The site on this DUF1257 domain-containing protein posed a mixed chemical problem. Two exposed strand edges offered backbone hydrogen bonds, a helix between them presented greasy side chains, and charged residues lay around the rim. A binder had to cover the nonpolar surface while replacing the water it stripped from polar groups.

Target sequence: MDQNVFMQMMQDDRFEKGFTVDFDDKRLADNYYGVTVPKDQRDVDCTVRIDGKTQVGLVFKEDGKLEIRGDFWGTNMSLKTLSEQLGMLYQAYNFAYQLDAMNFMGQIEQTQDYIELTYTR

Starting minibinder, 67 residues: VFVFVTFDADEDVEVEVEIVAKGKRRRFRFRNFSEALAMLLYLLREAEDDDDDDEIDNVTVKLKYKR

Modelled complex:
Amino acid sequence: MDQNVFMQMMQDDRFEKGFTVDFDDKRLADNYYGVTVPKDQRDVDCTVRIDGKTQVGLVFKEDGKLEIRGDFWGTNMSLKTLSEQLGMLYQAYNFAYQLDAMNFMGQIEQTQDYIELTYTR
Amino acid sequence: VFVFVTFDADEDVEVEVEIVAKGKRRRFRFRNFSEALAMLLYLLREAEDDDDDDEIDNVTVKLKYKR
């Protein structure tokens, strides 16, 4: 997962997101409701805001994998849900970007289980 | 609880691509994103390069998690 492509995807309002991302906030808090964050794990590439809170960080690894660090306590989103949405949105955006570049236009159907692009030209 | 998880989004989804050219439907299933995108771009490029071939006018891409 490329950080720059991910940033572009987050700015695309065609896709619904259950969270927001702060690309200028690169350090996790040291404590979340009694849970101490390991000091060597607080530096991240960006932070995810859930319900107006900064709860988790993202690290874009050199091998293209994504690392999620944080505590989901007290939020409306689980680790599973966040990881599923991050992967699905990123991939769907890459398809949409390429189809847009080839002058296709269409609709996006988005559910918890899938994203479907229906494009015509 | 503090969570530390690494995942590869390319490996977590199935992709179905359907293209339509003059009413003929072709459907492809892929086990990862990179193969699906590469195939779609190849097919779209081939259709545009052929002089009198049917141009692809409809594309459906469905991404879902592997079960």
């Amino acid at each position: 997962m490329d950080q720059n492509v991910f940033m572009q995807m987050m700015q695309d309002d065609r896709f619904e997101k259950g969270f927001t991302v702060d690309f200028d906030d690169k350090r996790l808090a040291d404590n979340y409701y009694g849970v101490t964050v390991p000091k060597d794990q607080r530096d991240v590439d960006c932070t995810v805001r859930i319900d107006g809170k900064t709860q988790v960080g993202l690290v874009f690894k050199e091998d293209g994998k994504l690392e999620i660090r944080g505590d989901f306590w007290g939020t409306n989103m689980s680790l599973k849900t966040l990881s599923e949405q991050l992967g699905m949105l990123y991939q769907a955006y890459n398809f949409a970007y390429q189809l847009d570049a080839m002058n296709f236009m269409g609709q996006i159907e988005q559910t918890q289980d899938y994203i479907e692009l229906t494009y015509t030209r | 609880v503090f969570v530390f998880v690494t995942f590869d989004a390319d490996e977590d989804v199935e992709v179905e691509v359907e293209i339509v050219a003059k009413g003929k439907r072709r459907r492809f299933r892929f086990r990862n994103f990179s193969e699906a995108l590469a195939m779609l771009l190849y097919l779209l490029r081939e259709a545009e390069d052929d002089d009198d071939d049917d141009e692809i006018d409809n594309v459906t891409v469905k991404l879902k998690y592997k079960r």

All structures and outcomes described here were computed, not measured. In the starting model, binder strand 1 paired with the target strand from Leu66 to Gly70, binder strand 4 paired with target Ile115 to Arg121, and the binder's helix lay against target Phe95, Gln98 and Met102. Each round mutated the best design so far and was judged against it.

Round 1 changed binder Glu11 to Asp, Asn58 to Arg and Lys62 to Arg, leaving predicted affinity about the same. Arg62 kept its packing against target Tyr114 and Glu116 and added a salt bridge to the latter. Arg58 lay on target Thr120 as asparagine had, and position 11 had no lasting contact. Exposed salt bridges compete with water, which may explain the lack of gain. The mutations were not kept.

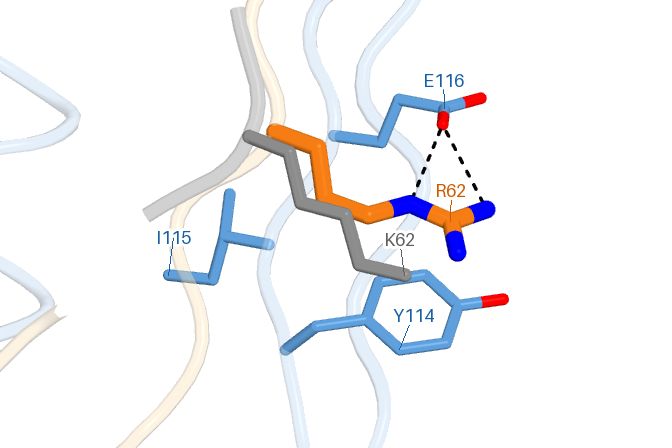
Lys62 to Arg beside target Tyr114 and Glu116, with the old side chain gray, the new one orange and target residues blue. Here and below, any dashes link polar atoms that lie close in one sampled model; a bond that most other predictions lack is treated as absent in the text.

Round 2 combined Phe4 to Ala, Ile56 to Arg, Thr60 to Pro and Tyr65 to Phe, and was predicted to destabilize the complex greatly. Ala4 only grazed target Gln41, Glu67 and Arg69, and position 56 lost its hydrogen bond to target Arg121. Phe65 paired with target Ile115, previously the partner of binder Leu63. Strand 4 had apparently slipped, perhaps because proline fits poorly within a sheet.

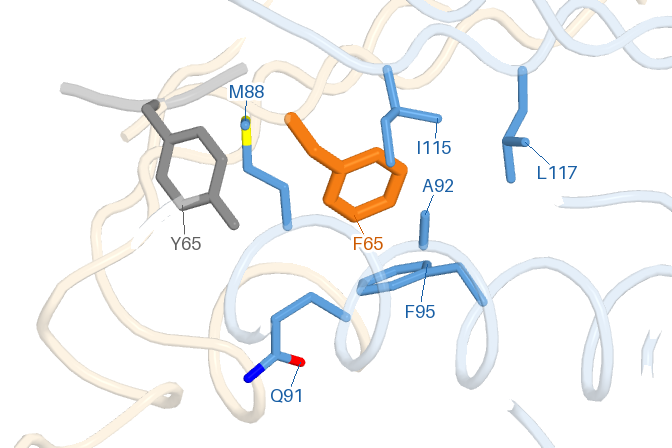
Tyr65 to Phe near target Gln91, Phe95 and Ile115, with the old binder overlaid on the new pose.

In round 3, Phe2 to Glu, Leu37 to Gln, Leu44 to Glu and Leu63 to Met were together expected to reduce affinity. Glu2 gave up the ring's packing against target Leu28 and Val37 and brought a negative charge near target Asp71. Met63 lost target Met88 and Phe95. New polar links, from Gln37 to target Gln98 and Glu44 to target Arg121, apparently did not compensate.

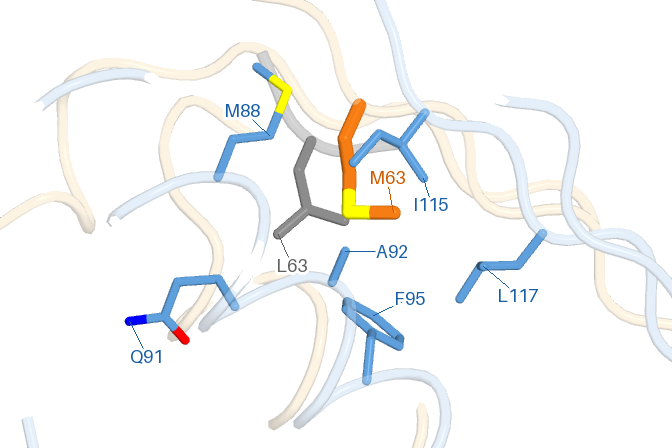
Leu63 to Met among target Met88, Ala92, Phe95 and Leu117.

Val59 to Trp and Tyr65 to Leu, in round 4, were expected to hurt. Position 59 switched its backbone pairing from target Tyr119 to Arg121, and Leu65 paired with target Ile115. Strand 4 had shifted by two residues, possibly because the bulky indole could not fit where valine had touched target Leu99 and Phe104.

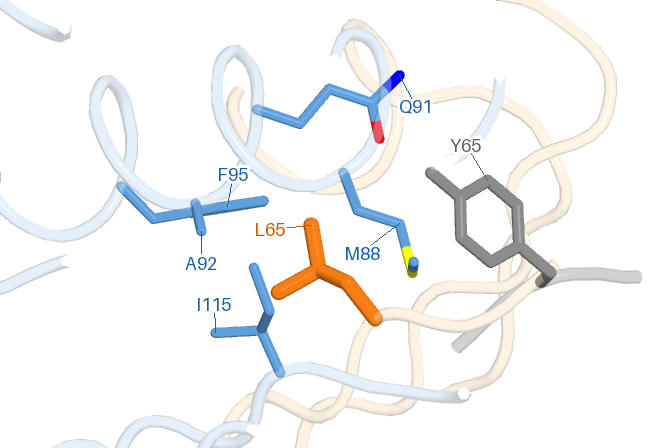
Tyr65 to Leu near target Gln91, Phe95 and Ile115, with the old binder superimposed on the new pose.

Round 5 introduced Val3 to Trp, Asp57 to Tyr, Val59 to Leu and Leu63 to Arg, a set predicted to destabilize the complex severely. All four original residues had paired with target backbone, so both strand junctions were altered at once. No reliable pose emerged, leaving the cause unresolved.

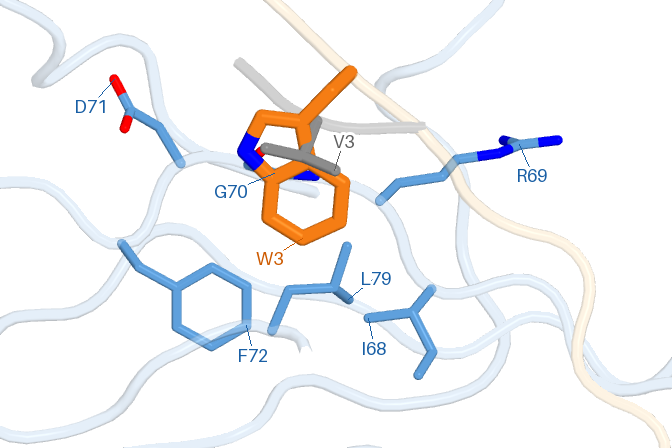
Val3 to Trp with target Gly70, Phe72 and Leu79.

For round 6, with Val3 to Asn, Asp54 to Ile and Ile56 to Val, the prediction was reduced affinity. Asn3 kept the backbone bond to target Gly70 but lost valine's contact with Leu79, suggesting that this spot preferred a nonpolar side chain. Position 56 traded a hydrogen bond to target Arg121 for packing on Phe104, binder Glu55 lost its salt bridge, and position 54 stayed off the interface.

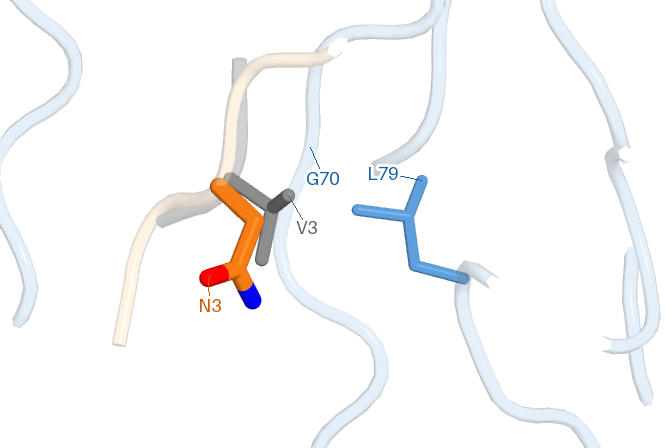
Val3 to Asn beside target Gly70 and Leu79.

Round 7 tried Val1 to Asn, Phe7 to Asp, Leu37 to Met and Leu40 to Trp, and was expected neither to help nor to hurt. Asp7 exchanged backbone pairing with target Leu66 and packing on Ile68 for a salt bridge to Lys65. Meanwhile Trp40 reached target Leu99 and Met37 reached Asn94, so fuller helix packing may have offset the losses along strand 1. The starting design remained the best so far.

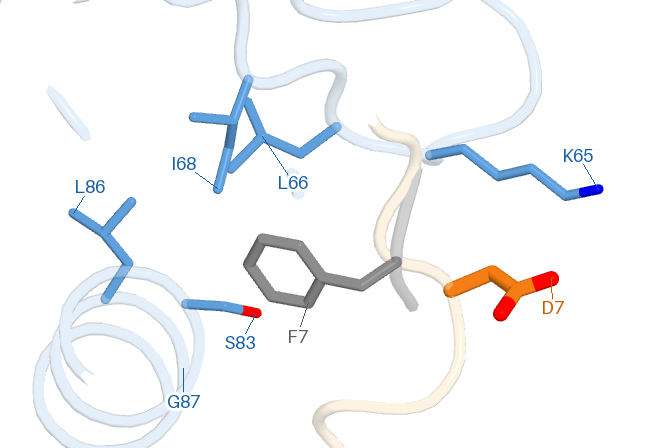
Phe7 to Asp near target Lys65, Leu66 and Ile68.

Phe2 to Glu, Val61 to Ile and Leu63 to Pro made up round 8, which was predicted to destabilize the complex. Glu2 again left the patch around target Leu28 and Val37. Ile61 lost its packing against target Leu117, and Pro63 lost Met88 and Phe95. Both kept backbone bonds to the target, pointing to lost side-chain burial as a likely cost.

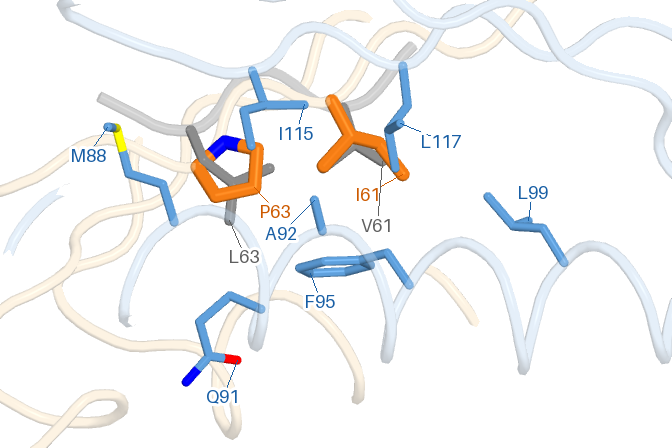
Leu63 to Pro and Val61 to Ile against target Met88, Phe95 and Leu117.

Round 9 brought Phe2 to Met, Phe33 to Gln, Leu40 to Ser and Lys64 to Leu, and was expected to reduce affinity sharply. The pose was too uncertain to read new contacts. Binder Phe33 and Leu40 had both covered target Phe95, so polar replacements may have weakened that cluster or the binder's own core.

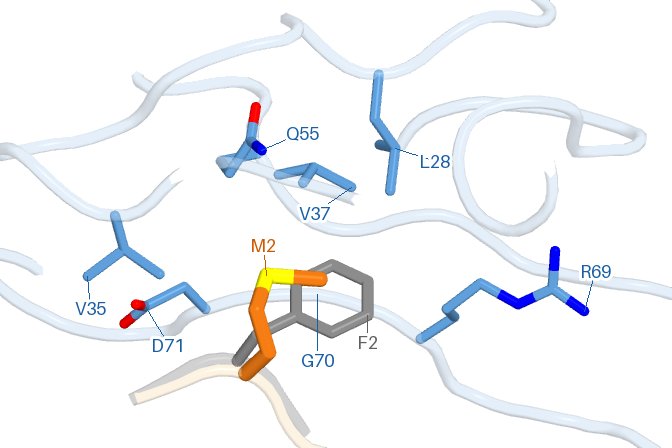
Phe2 to Met with target Leu28, Val37 and Arg69.

In round 10, Val5 to Ala, Asn58 to Arg and Thr60 to Val were predicted to stabilize the complex. Ala5 preserved the backbone bond to target Ile68 and the contact with Leu79, while Arg58 stayed on target Thr120. Val60 added target Thr118 to its contact with Glu116. Valine suits strands and may have firmed up this one, though its effect was not isolated. All three mutations were carried forward.

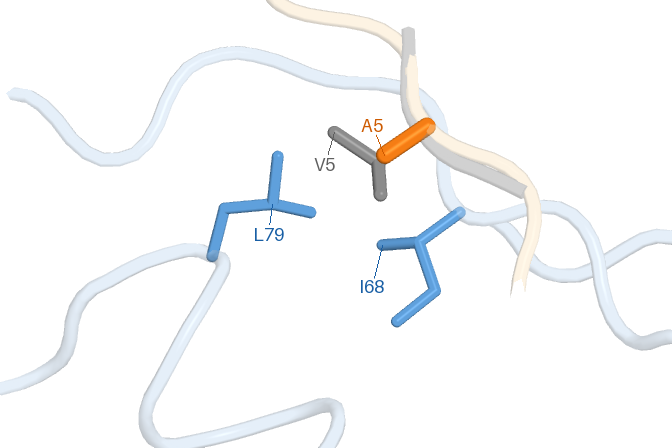
Val5 to Ala beside target Ile68 and Leu79.

Round 11 changed Arg58 to Lys and Leu63 to Arg, with no clear change in predicted stability. Lys58 still touched target Thr120. Arg63 lost target Ala92 and Phe95 but stayed against Met88, hydrogen-bonded to Gln91 and formed a salt bridge with Glu84. Its long chain seemingly delivered the charge to polar partners, making up for lost packing. Neither mutation was retained.

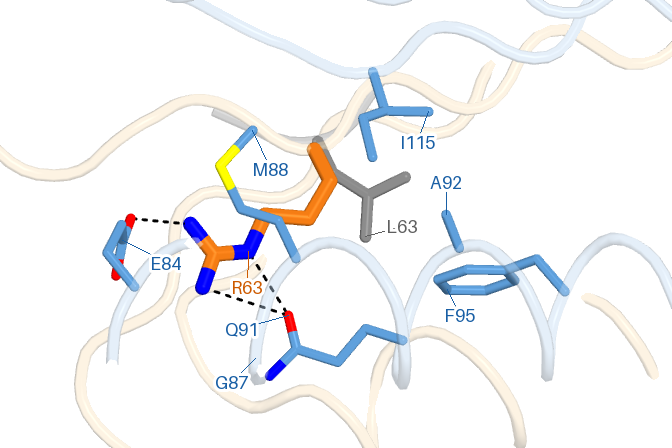
Leu63 to Arg among target Glu84, Met88 and Gln91.

Phe4 to Glu, Val13 to Ala and Leu63 to Pro, in round 12, were expected to hurt badly. Glu4 formed a salt bridge with target Arg69 but also sat near the like-charged Glu67. Ala13 and Pro63 both lost contact with target Met88, so repulsion and an uncovered hydrophobic surface may each have contributed.

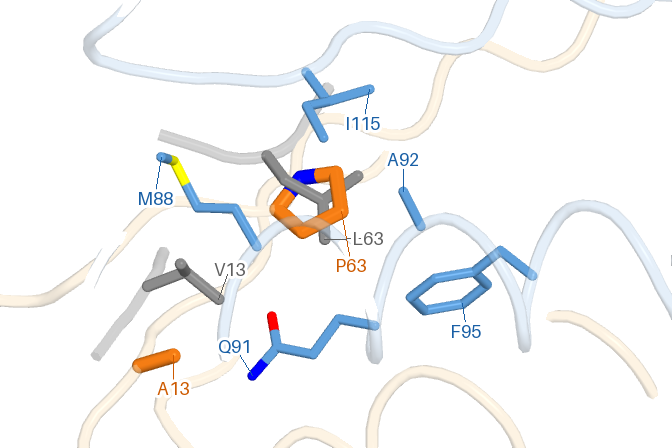
Leu63 to Pro and Val13 to Ala near target Met88, Gln91 and Phe95.

Round 13 combined Phe4 to Ser, Leu44 to Ile, Val59 to Leu and Lys62 to Arg, and was expected to enhance affinity. Ser4 hydrogen-bonded to target Glu67, plausibly a better match for that polar surface than a ring. Leu59 kept target Phe104 while exchanging Leu99 for packing on Tyr119, and Ile44 retained Met102 and Phe104. Arg62 again bridged to target Glu116. No single mutation could be credited, and all four entered the best design so far.

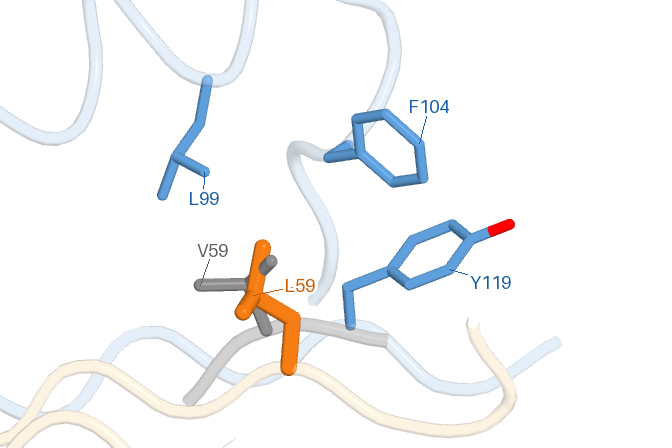
Val59 to Leu beside target Leu99, Phe104 and Tyr119.

With Phe2 to Tyr, Asp8 to Trp, Asp12 to Asn and Leu40 to Gln, round 14 was predicted to destabilize the complex. Tyr2 gained a hydrogen bond to target Gln41 but lost Leu28 and Arg69. Trp8 and Asn12 picked up contacts around target Lys65 and Glu84, respectively. Gln40 bonded to target Gln98, yet placed an amide against Phe95 and Leu99, where shedding water may have cost more than the new contacts returned.

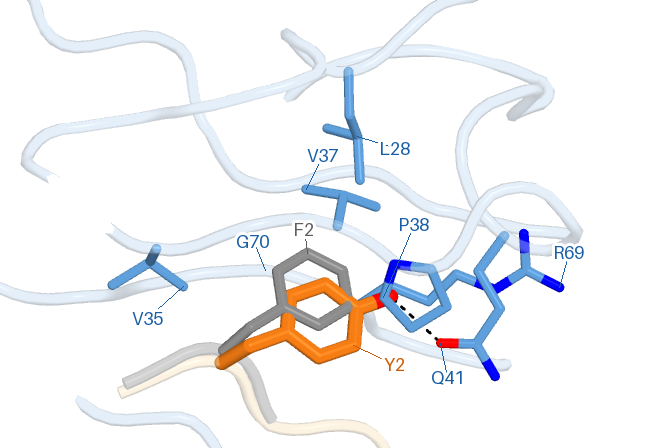
Phe2 to Tyr among target Leu28, Val37, Pro38 and Gln41.

Round 15 changed Asp12 to Glu and Asp57 to Glu, a pair expected to help. The longer Glu12 reached target Gly87, whereas aspartate had only brushed Ser83. Glu57 kept its backbone bond to target Arg121 but lost the salt bridge, so the contacts did not fully explain the gain. Both mutations were kept.

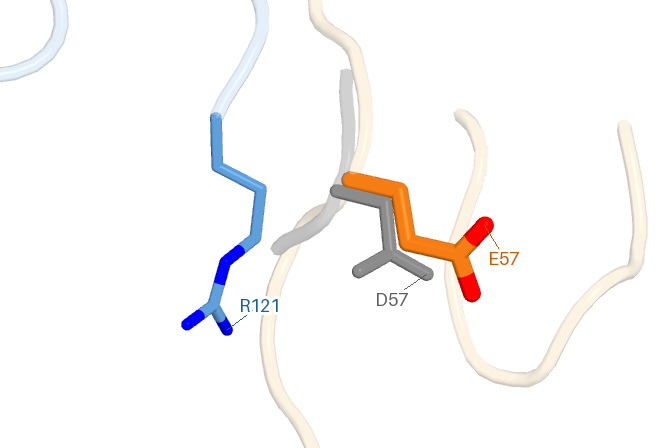
Asp57 to Glu beside target Arg121.

In round 16, Ala5 to Gly, Leu41 to Ile and Glu55 to Asp left expected affinity essentially unchanged. Gly5 still paired with target Ile68 but no longer touched Leu79, and the shorter Asp55 lost the salt bridge to target Arg121. Ile41 added a contact with target Gln98, perhaps balancing these losses. The set was not adopted.

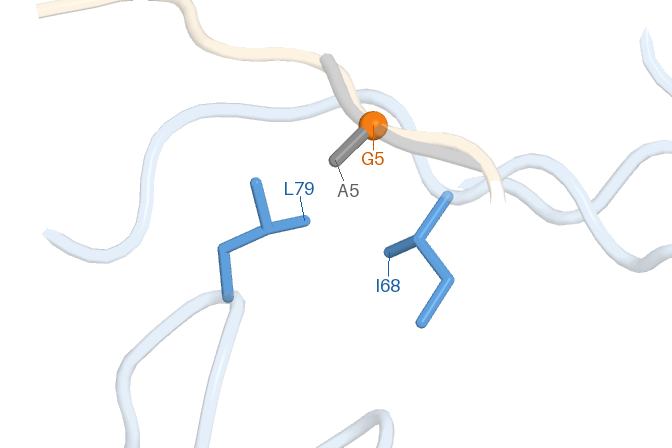
Ala5 to Gly near target Ile68 and Leu79.

Round 17 paired Phe2 to Glu with Leu63 to Pro and was predicted to destabilize the complex strongly. Glu2 touched only target Thr36, abandoning the broad patch under the phenyl ring. Pro63 kept target Ala92 and a backbone bond to Ile115 but lost Met88, Gln91 and Phe95. Stripping packing from both strand junctions probably accounted for the drop.

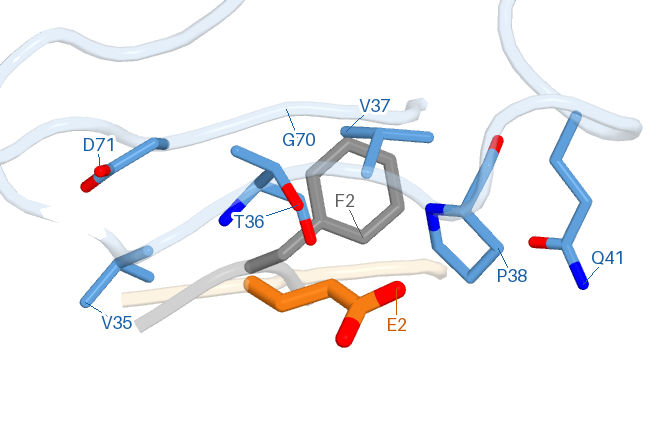
Phe2 to Glu with target Thr36, Val37 and Asp71.

The best design overall came from round 15 and was predicted to form a far more stable complex than the start, with a confidently modelled interface. It carried Phe4 to Ser, Val5 to Ala, Asp12 to Glu, Leu44 to Ile, Asp57 to Glu, Asn58 to Arg, Val59 to Leu, Thr60 to Val and Lys62 to Arg.

Final sequence: VFVSATFDADEEVEVEVEIVAKGKRRRFRFRNFSEALAMLLYLIREAEDDDDDDEIERLVVRLKYKR

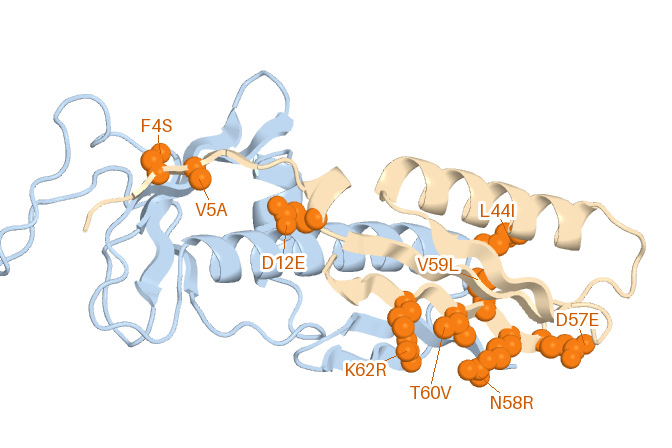
The final complex, with the target pale blue, the binder pale orange and side chains that differ from the start as orange spheres.

The predictions favored a binder that paired with both target strand edges, through binder positions 3, 5 and 7 and positions 57, 59, 61 and 63, and covered the hydrophobic surface between them. Because mutations came in groups, individual preferences remained inferences. The favored pattern had phenylalanine at binder position 2 against target Leu28 and Val37, valine at 3 against target Leu79, and nonpolar residues at 33, 40 and 61 around target Phe95. Medium aliphatic chains at 44 and 59 suited target Phe104, and leucine at 63 covered target Met88, although arginine was tolerated there in one combination. Toward the polar rim, binder Ser4, Val60 and Arg62 suited target Glu67, Thr118 and Glu116, respectively. The predictions disfavored combinations that put proline in strand 4, shifted that strand's pairing, placed glutamate at binder positions 2 or 4, or made positions 3 or 40 small or polar.